Biochemist: How does a binder cover a greasy patch while satisfying the charged groups around it? This site on a Pseudomonas DUF6794 domain-containing protein sets methionines, leucines and aromatic rings beside both acids and bases.

The target sequence is: MQDPAIPDTERWPTTVEAAVEQLLAMLSEESKSTVREMPEEELIHCHYGLGMAIRNEFGLWKGNEKLLKAACPAGGHPDDASMAIIRALWVWLRSKQVIEGVYQTLH

The starting minibinder is: MSKVEKLYEKYEKYFIDDVIKILLRALKNALLEVEEVVDSEDFDEEEFEGESDFFLGSADDFIEFLEREGKEKQVKIIEKFIDLYDEIAERR

The two are predicted to dock like this:
């Protein structure tokens, strides 16, 4: 849980990697498993739930220009930025699954 | 401690799903921003309108999401945040 005394602008992530790191800390293992198991073409279904949470929590409507630019280098809308962050989270979760699967096979 | 923080602390336990927990925290912070603007020595009507629009829009979207998810008790809780917004807005 973040310290409410810290200004919003200081606690917002400013890179996609930092946004993913914060999401990993906030999401349950059940939610991570749900995202990891989604086919790529179904990620758009996160737009209304997790995507809304990202847009609202990470200041994408309230001037987090660094994160907007990091997620959408060509210029973009908070909707596009949240989807880029979700895709990065998805990639991270699937790469961790591959590593864990290899580890279990070798043991 | 502001009434916004007290309301949040009272009801956060009913928001068990991690996504709706994140949304509730974001909503609480949005209302704290409205309160900060209202209580500022240099009150700015345009800033108030911007923060209010963001809070109210976020609350409406959150209610719609909760209704789709069948979370009627949580909808009632969000309505309490909107009631508190009305109280805050009246003191400007």
């Amino acid at each position: 849980m973040q310290d409410p005394a810290i200004p919003d602008t200081e606690r917002w992530p400013t890179t996609v990697e930092a946004a993913v790191e914060q999401l990993l800390a906030m999401l349950s293992e059940e939610s991570k498993s749900t995202v990891r198991e989604m086919p790529e073409e179904e990620l758009i279904h996160c737009h209304y739930g997790l995507g809304m949470a990202i847009r609202n929590e990470f200041g994408l409507w309230k001037g987090n220009e660094k994160l907007l630019k990091a997620a959408c280098p060509a210029g973009g809308h908070p909707d596009d930025a949240s989807m880029a962050i979700i895709r990065a989270l998805w990639v991270w979760l699937r790469s961790k699954q591959v590593i864990e699967g290899v580890y279990q096979t070798l043991h | 401690m502001s009434k916004v923080e007290k309301l949040y602390e009272k009801y956060e336990k009913y928001f068990i799903d991690d996504v709706i927990k994140i949304l509730l925290r974001a909503l609480k912070n949005a209302l704290l921003e409205v309160e900060e603007v209202v209580d500022s020595e240099d009150f700015d009507e345009e800033e108030f309108e911007g923060e209010s629009d963001f809070f109210l829009g976020s609350a409406d979207d959150f209610i719609e999401f909760l209704e789709r998810e069948g979370k009627e008790k949580q909808v009632k809780i969000i309505e309490k945040f909107i009631d508190l917004y009305d109280e805050i807005a009246e003191r400007r």

Structural biologist: The binder uses its second and third helices. Helix 2 lies across target G49, L50, M52 and A53, with polar contacts on either side, while helix 3 reaches target Y48, W61 and K62. All structures and binding outcomes here are computational estimates, and none has been measured. Each candidate carries swaps in the binder and is compared with the template, the best design so far.

Biochemist: What happens with I22Y and N29D, both in helix 2?

Structural biologist: Predicted affinity is lower. Binder I22 nestles among target M26, A53 and E57, while N29 only grazes target D8 and R11. Tyrosine may be too bulky for that space, but the candidate cannot be placed reliably, and either swap could be responsible.

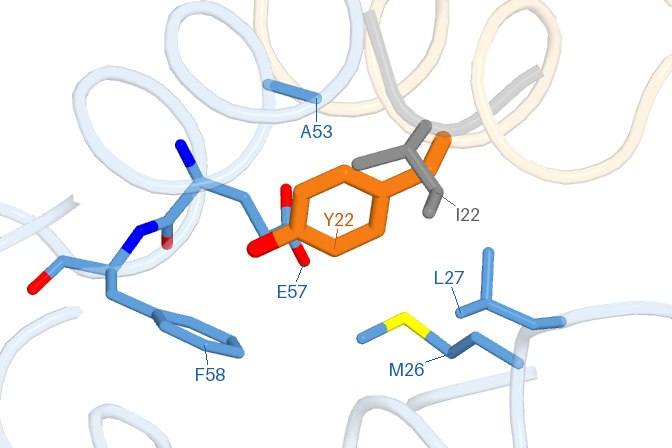
I22Y laid onto the template's pose, with the old side chain gray, the new one orange and target M26, A53, E57 and their neighbours blue. These views use one predicted model apiece and draw its polar contacts as dashes; a bond that most other predictions lack is treated as absent in the text.

Biochemist: And L23E with R68L?

Structural biologist: The modelled interface deteriorates. In the template, L23 rests on target M52 and A53, and R68, in helix 3, leans on target Y48. The new contacts are uncertain, though burying a carboxylate against nonpolar side chains would plausibly be costly.

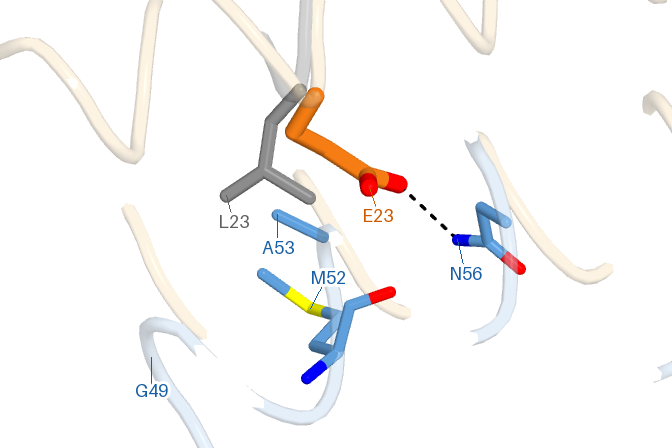
L23E beside target G49, M52, A53 and N56.

Biochemist: What does R68E do alone?

Structural biologist: Predicted affinity is essentially unchanged, and the template stays. Glutamate gives up the arginine's contact with target Y48 and finds no lasting partner, which suggests that this contact contributes little.

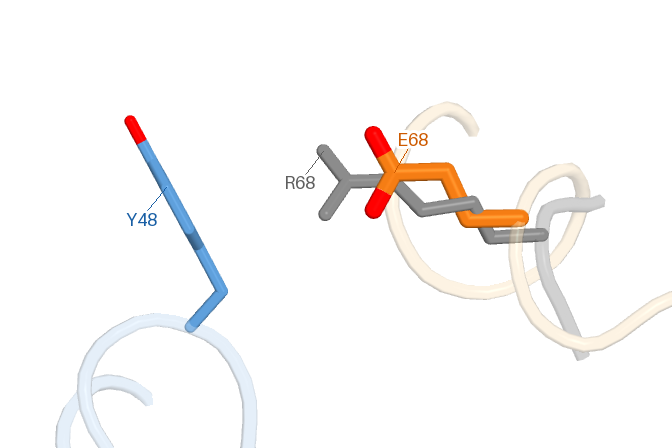
R68E beside target Y48.

Biochemist: How about R25A with F65L?

Structural biologist: That pair lowers predicted affinity. Binder R25 forms a salt bridge with target E57, although it also lies near the positive target R11, and binder F65 covers target Y48, G49 and M52. Alanine cannot keep the bridge, and leucine lacks the ring's broad face. Either loss could matter, and no dependable structure emerges to show them.

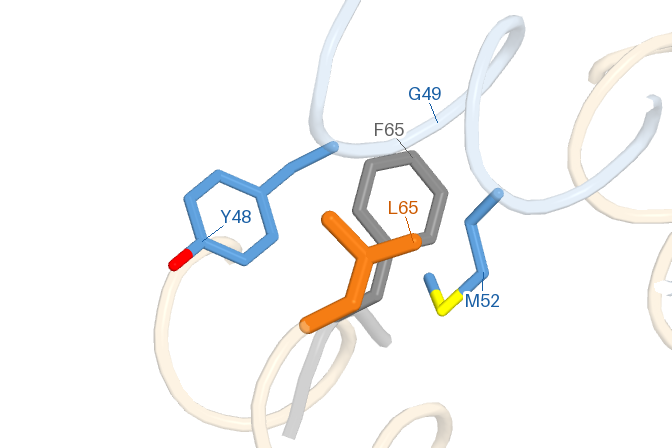
F65L near target Y48, G49 and M52.

Biochemist: What about F54D and R68G, in helix 3?

Structural biologist: The modelled interface gets worse, and the binder's placement is uncertain. Binder F54 lies against target W61 and K62, a surface that a short, charged aspartate probably cannot cover. Glycine removes the side chain that meets target Y48 and may also loosen the helix.

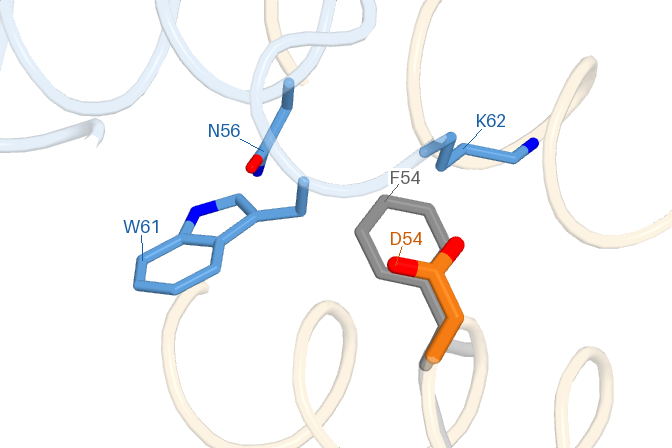
F54D with target N56, W61 and K62.

Biochemist: How does E33D with F65Y fare?

Structural biologist: Predicted affinity is much higher, and this candidate becomes the template. Binder E33, in helix 2, sits near the like charge of target D8. D33 still does, but adds a salt bridge to target K62. Binder Y65 keeps the ring on target Y48, G49 and M52, now with a hydroxyl that might suit a partly exposed edge. The bridge is a tempting explanation, but the swaps come together, so neither can claim the gain.

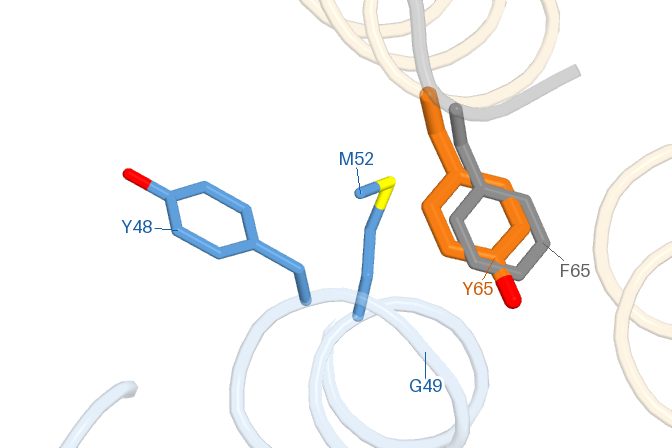
F65Y against target Y48, G49 and M52.

Biochemist: On that template, what comes of L23I and E51Q?

Structural biologist: The modelled interface deteriorates sharply. Binder I23 keeps the contacts with target M52 and A53 and adds G49. In helix 3, the salt bridge from E51 to target K62 becomes a hydrogen bond from Q51, and elsewhere binder D18 loses its packing against target S28. The missing charge may matter, or the beta-branched isoleucine may seat helix 2 differently.

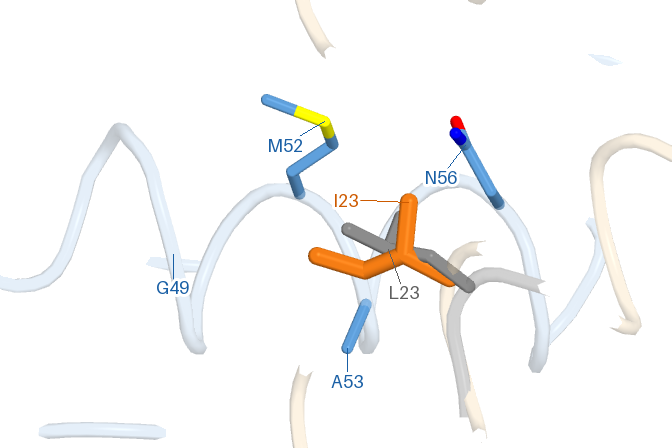
L23I among target G49, M52, A53 and N56.

Biochemist: And L23Q by itself?

Structural biologist: Predicted affinity is far lower, with no trustworthy arrangement of the complex. This isolates binder position 23. Leucine's partners, target M52 and A53, offer little to an amide that must shed water, so even an uncharged polar group seems poorly suited here.

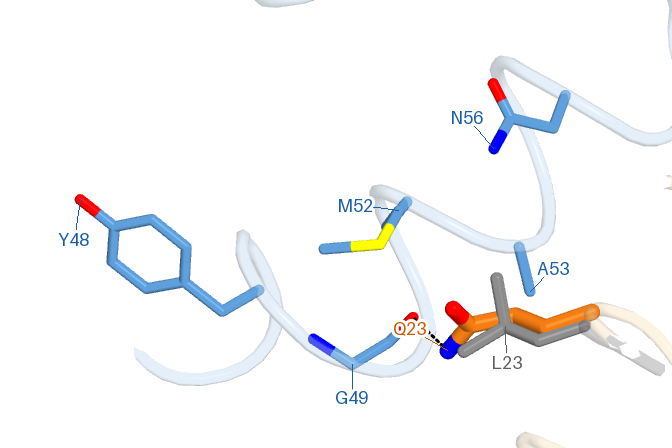
L23Q with target Y48, G49, M52, A53 and N56.

Biochemist: What follows from F54E with Y65L?

Structural biologist: A large drop in predicted affinity. The binder gives up the ring on target W61 and K62 along with the ring on target Y48, G49 and M52. Glutamate could in principle pair with that lysine, but the model settles on no clear binding geometry. Lost aromatic packing is a likely cause.

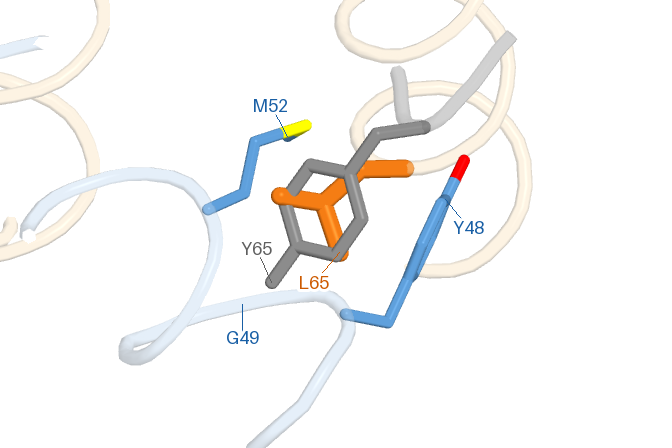
Y65L beside target Y48, G49 and M52.

Biochemist: What about G50F, in helix 3?

Structural biologist: The modelled interface improves, so F50 joins the template. Glycine has no consistent partner, whereas phenylalanine lies against target K62. Lysine's long hydrocarbon stem can support a ring, and replacing glycine may also steady the helix. Meanwhile, binder D33 is no longer close to target D8, and binder R68 eases off target Y48.

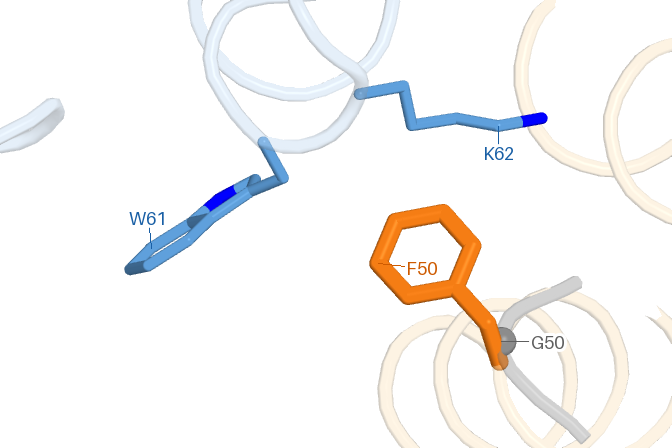
G50F near target W61 and K62.

Biochemist: How do L23M and F54N compare with that?

Structural biologist: Predicted affinity falls steeply. Binder M23 meets target M52 and A53 just as leucine does. Binder F54 spans target N56, W61 and K62 in this template, but N54 reaches only K62. Binder D33 also loses a salt bridge that the template makes to target R11, and again approaches target D8. A new hydrogen bond from binder S58 to target N56 and renewed packing of binder R68 on target Y48 do not compensate. I suspect the missing ring, though methionine may contribute.

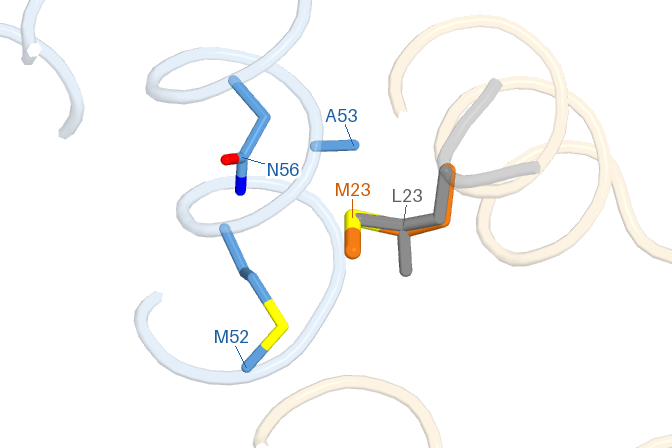
L23M beside target M52, A53 and N56.

Biochemist: What is the effect of D33S?

Structural biologist: The modelled interface deteriorates. Binder D33 bridges to both R11 and K62 of the target, while serine merely brushes K62. Binder R68 returns to target Y48, but that apparently cannot replace an acid placed between two bases.

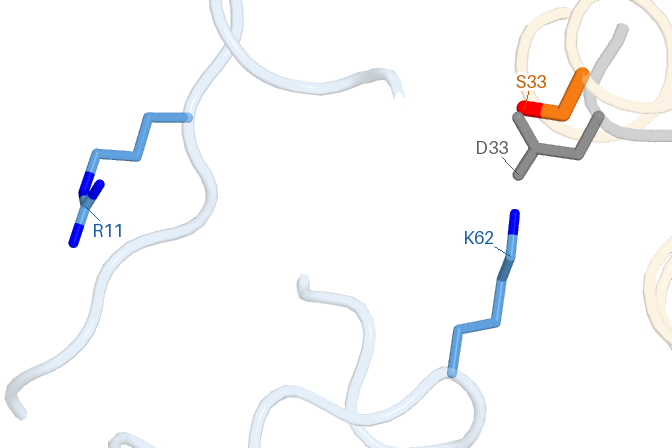
D33S with target R11 and K62.

Biochemist: And D18T with V19D, in helix 2?

Structural biologist: This candidate has much lower predicted affinity and no reliable docked structure. Binder D18 sits against target L27 and S28, hydrogen bonding to the S28 backbone and the hydroxyls of S28 and S31. Binder V19 covers target G49 and L50. Threonine probably cannot reproduce that network, and D19 would bring charge onto a nonpolar surface.

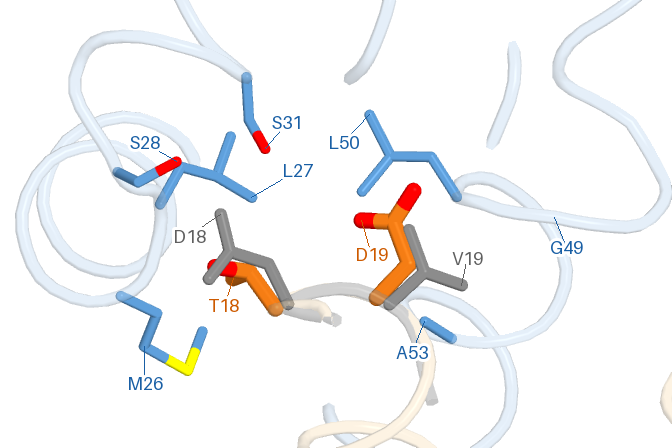
D18T and V19D laid onto the template's pose, near target L27, S28, S31, G49 and L50.

Biochemist: Where does R25V come out?

Structural biologist: Far below the template in predicted affinity. Arginine's salt bridge with target E57 gives way to a glancing touch from valine. As a lone swap, it points to the value of a long, positive side chain, although valine's weaker preference for helices may add to the cost.

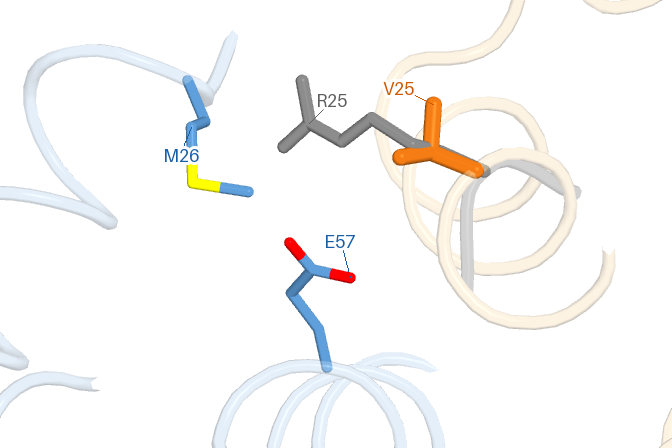
R25V near target M26 and E57.

Biochemist: What happens with F54W and R68E?

Structural biologist: Predicted affinity is higher, and both swaps enter the template. Binder W54 meets target N56, W61 and K62 as phenylalanine does, but with a larger ring system, and binder L23 now reaches N56 too. Binder R68 only skims target Y48, and E68 has no stable contact. Since R68E alone is about neutral on the starting design, tryptophan is the likelier source of the gain.

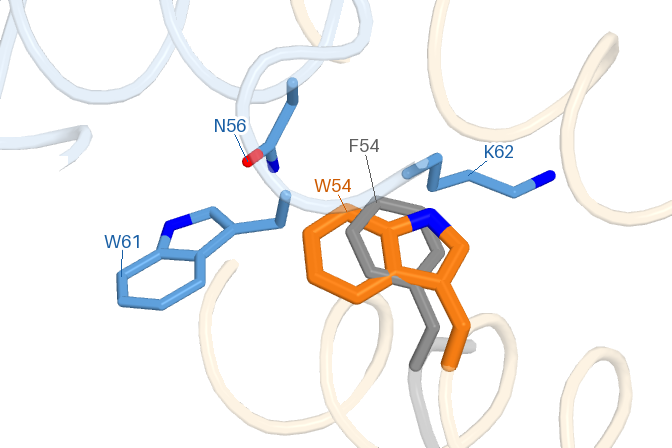
F54W against target N56, W61 and K62.

Biochemist: And F50D with W54P?

Structural biologist: The modelled interface deteriorates greatly. Binder D50 loses the ring's contact with target K62, P54 keeps K62 but abandons target N56 and W61, and binder L23 slips away from N56. Proline may also distort helix 3, compounding the loss of both rings.

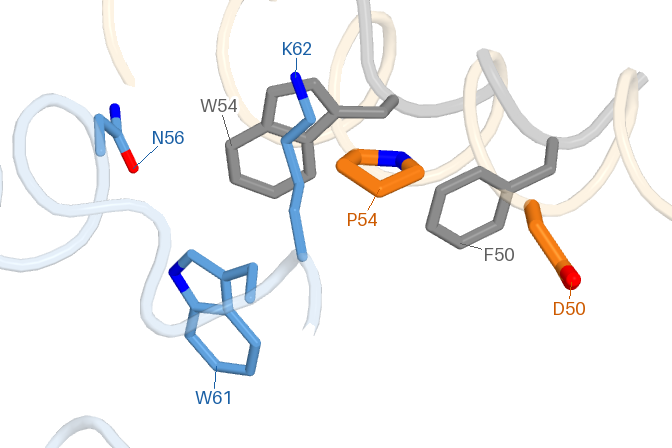
W54P and F50D with target N56, W61 and K62.

Biochemist: Which design ranks best overall?

Structural biologist: The one carrying E33D, G50F, F54W, F65Y and R68E. Its interface is confidently modelled, and its predicted affinity is far above that of the start.

Its sequence is: MSKVEKLYEKYEKYFIDDVIKILLRALKNALLDVEEVVDSEDFDEEEFEFESDWFLGSADDFIEYLEEEGKEKQVKIIEKFIDLYDEIAERR

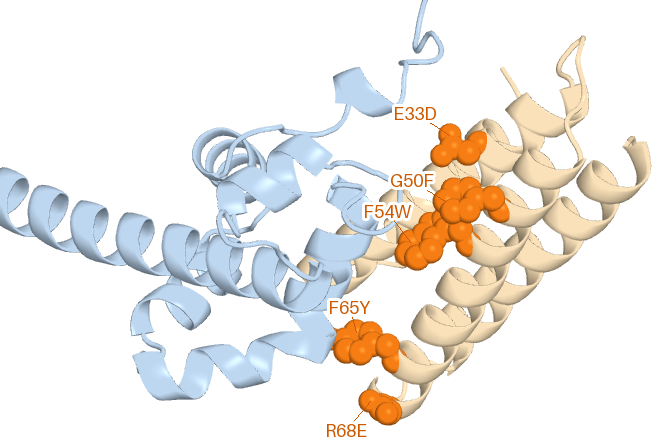
The final complex, with the target pale blue, the binder pale orange and side chains that differ from the start as orange spheres.

Biochemist: So what does this target want from a binder?

Structural biologist: The predictions favor a nonpolar stripe on helix 2, with V19, I22 and L23 covering target M26, G49, L50, M52 and A53. Around it they favor matched polar partners: binder D18 for target S28 and S31, R25 for target E57, and D33 for target R11 and K62. On helix 3 they favor aromatics, with F50 on target K62, W54 across target N56, W61 and K62, and Y65 over target Y48, G49 and M52. Binder E51 also pairs with target K62, so that lysine is met by both rings and acids.

Single swaps support the choices at binder positions 23, 25, 33 and 50 and suggest that 68 is tolerant, while the rest depend on paired swaps. The predictions argue against putting polar groups in the stripe, removing the salt-bridging charges, or replacing the rings with smaller, polar or helix-breaking residues.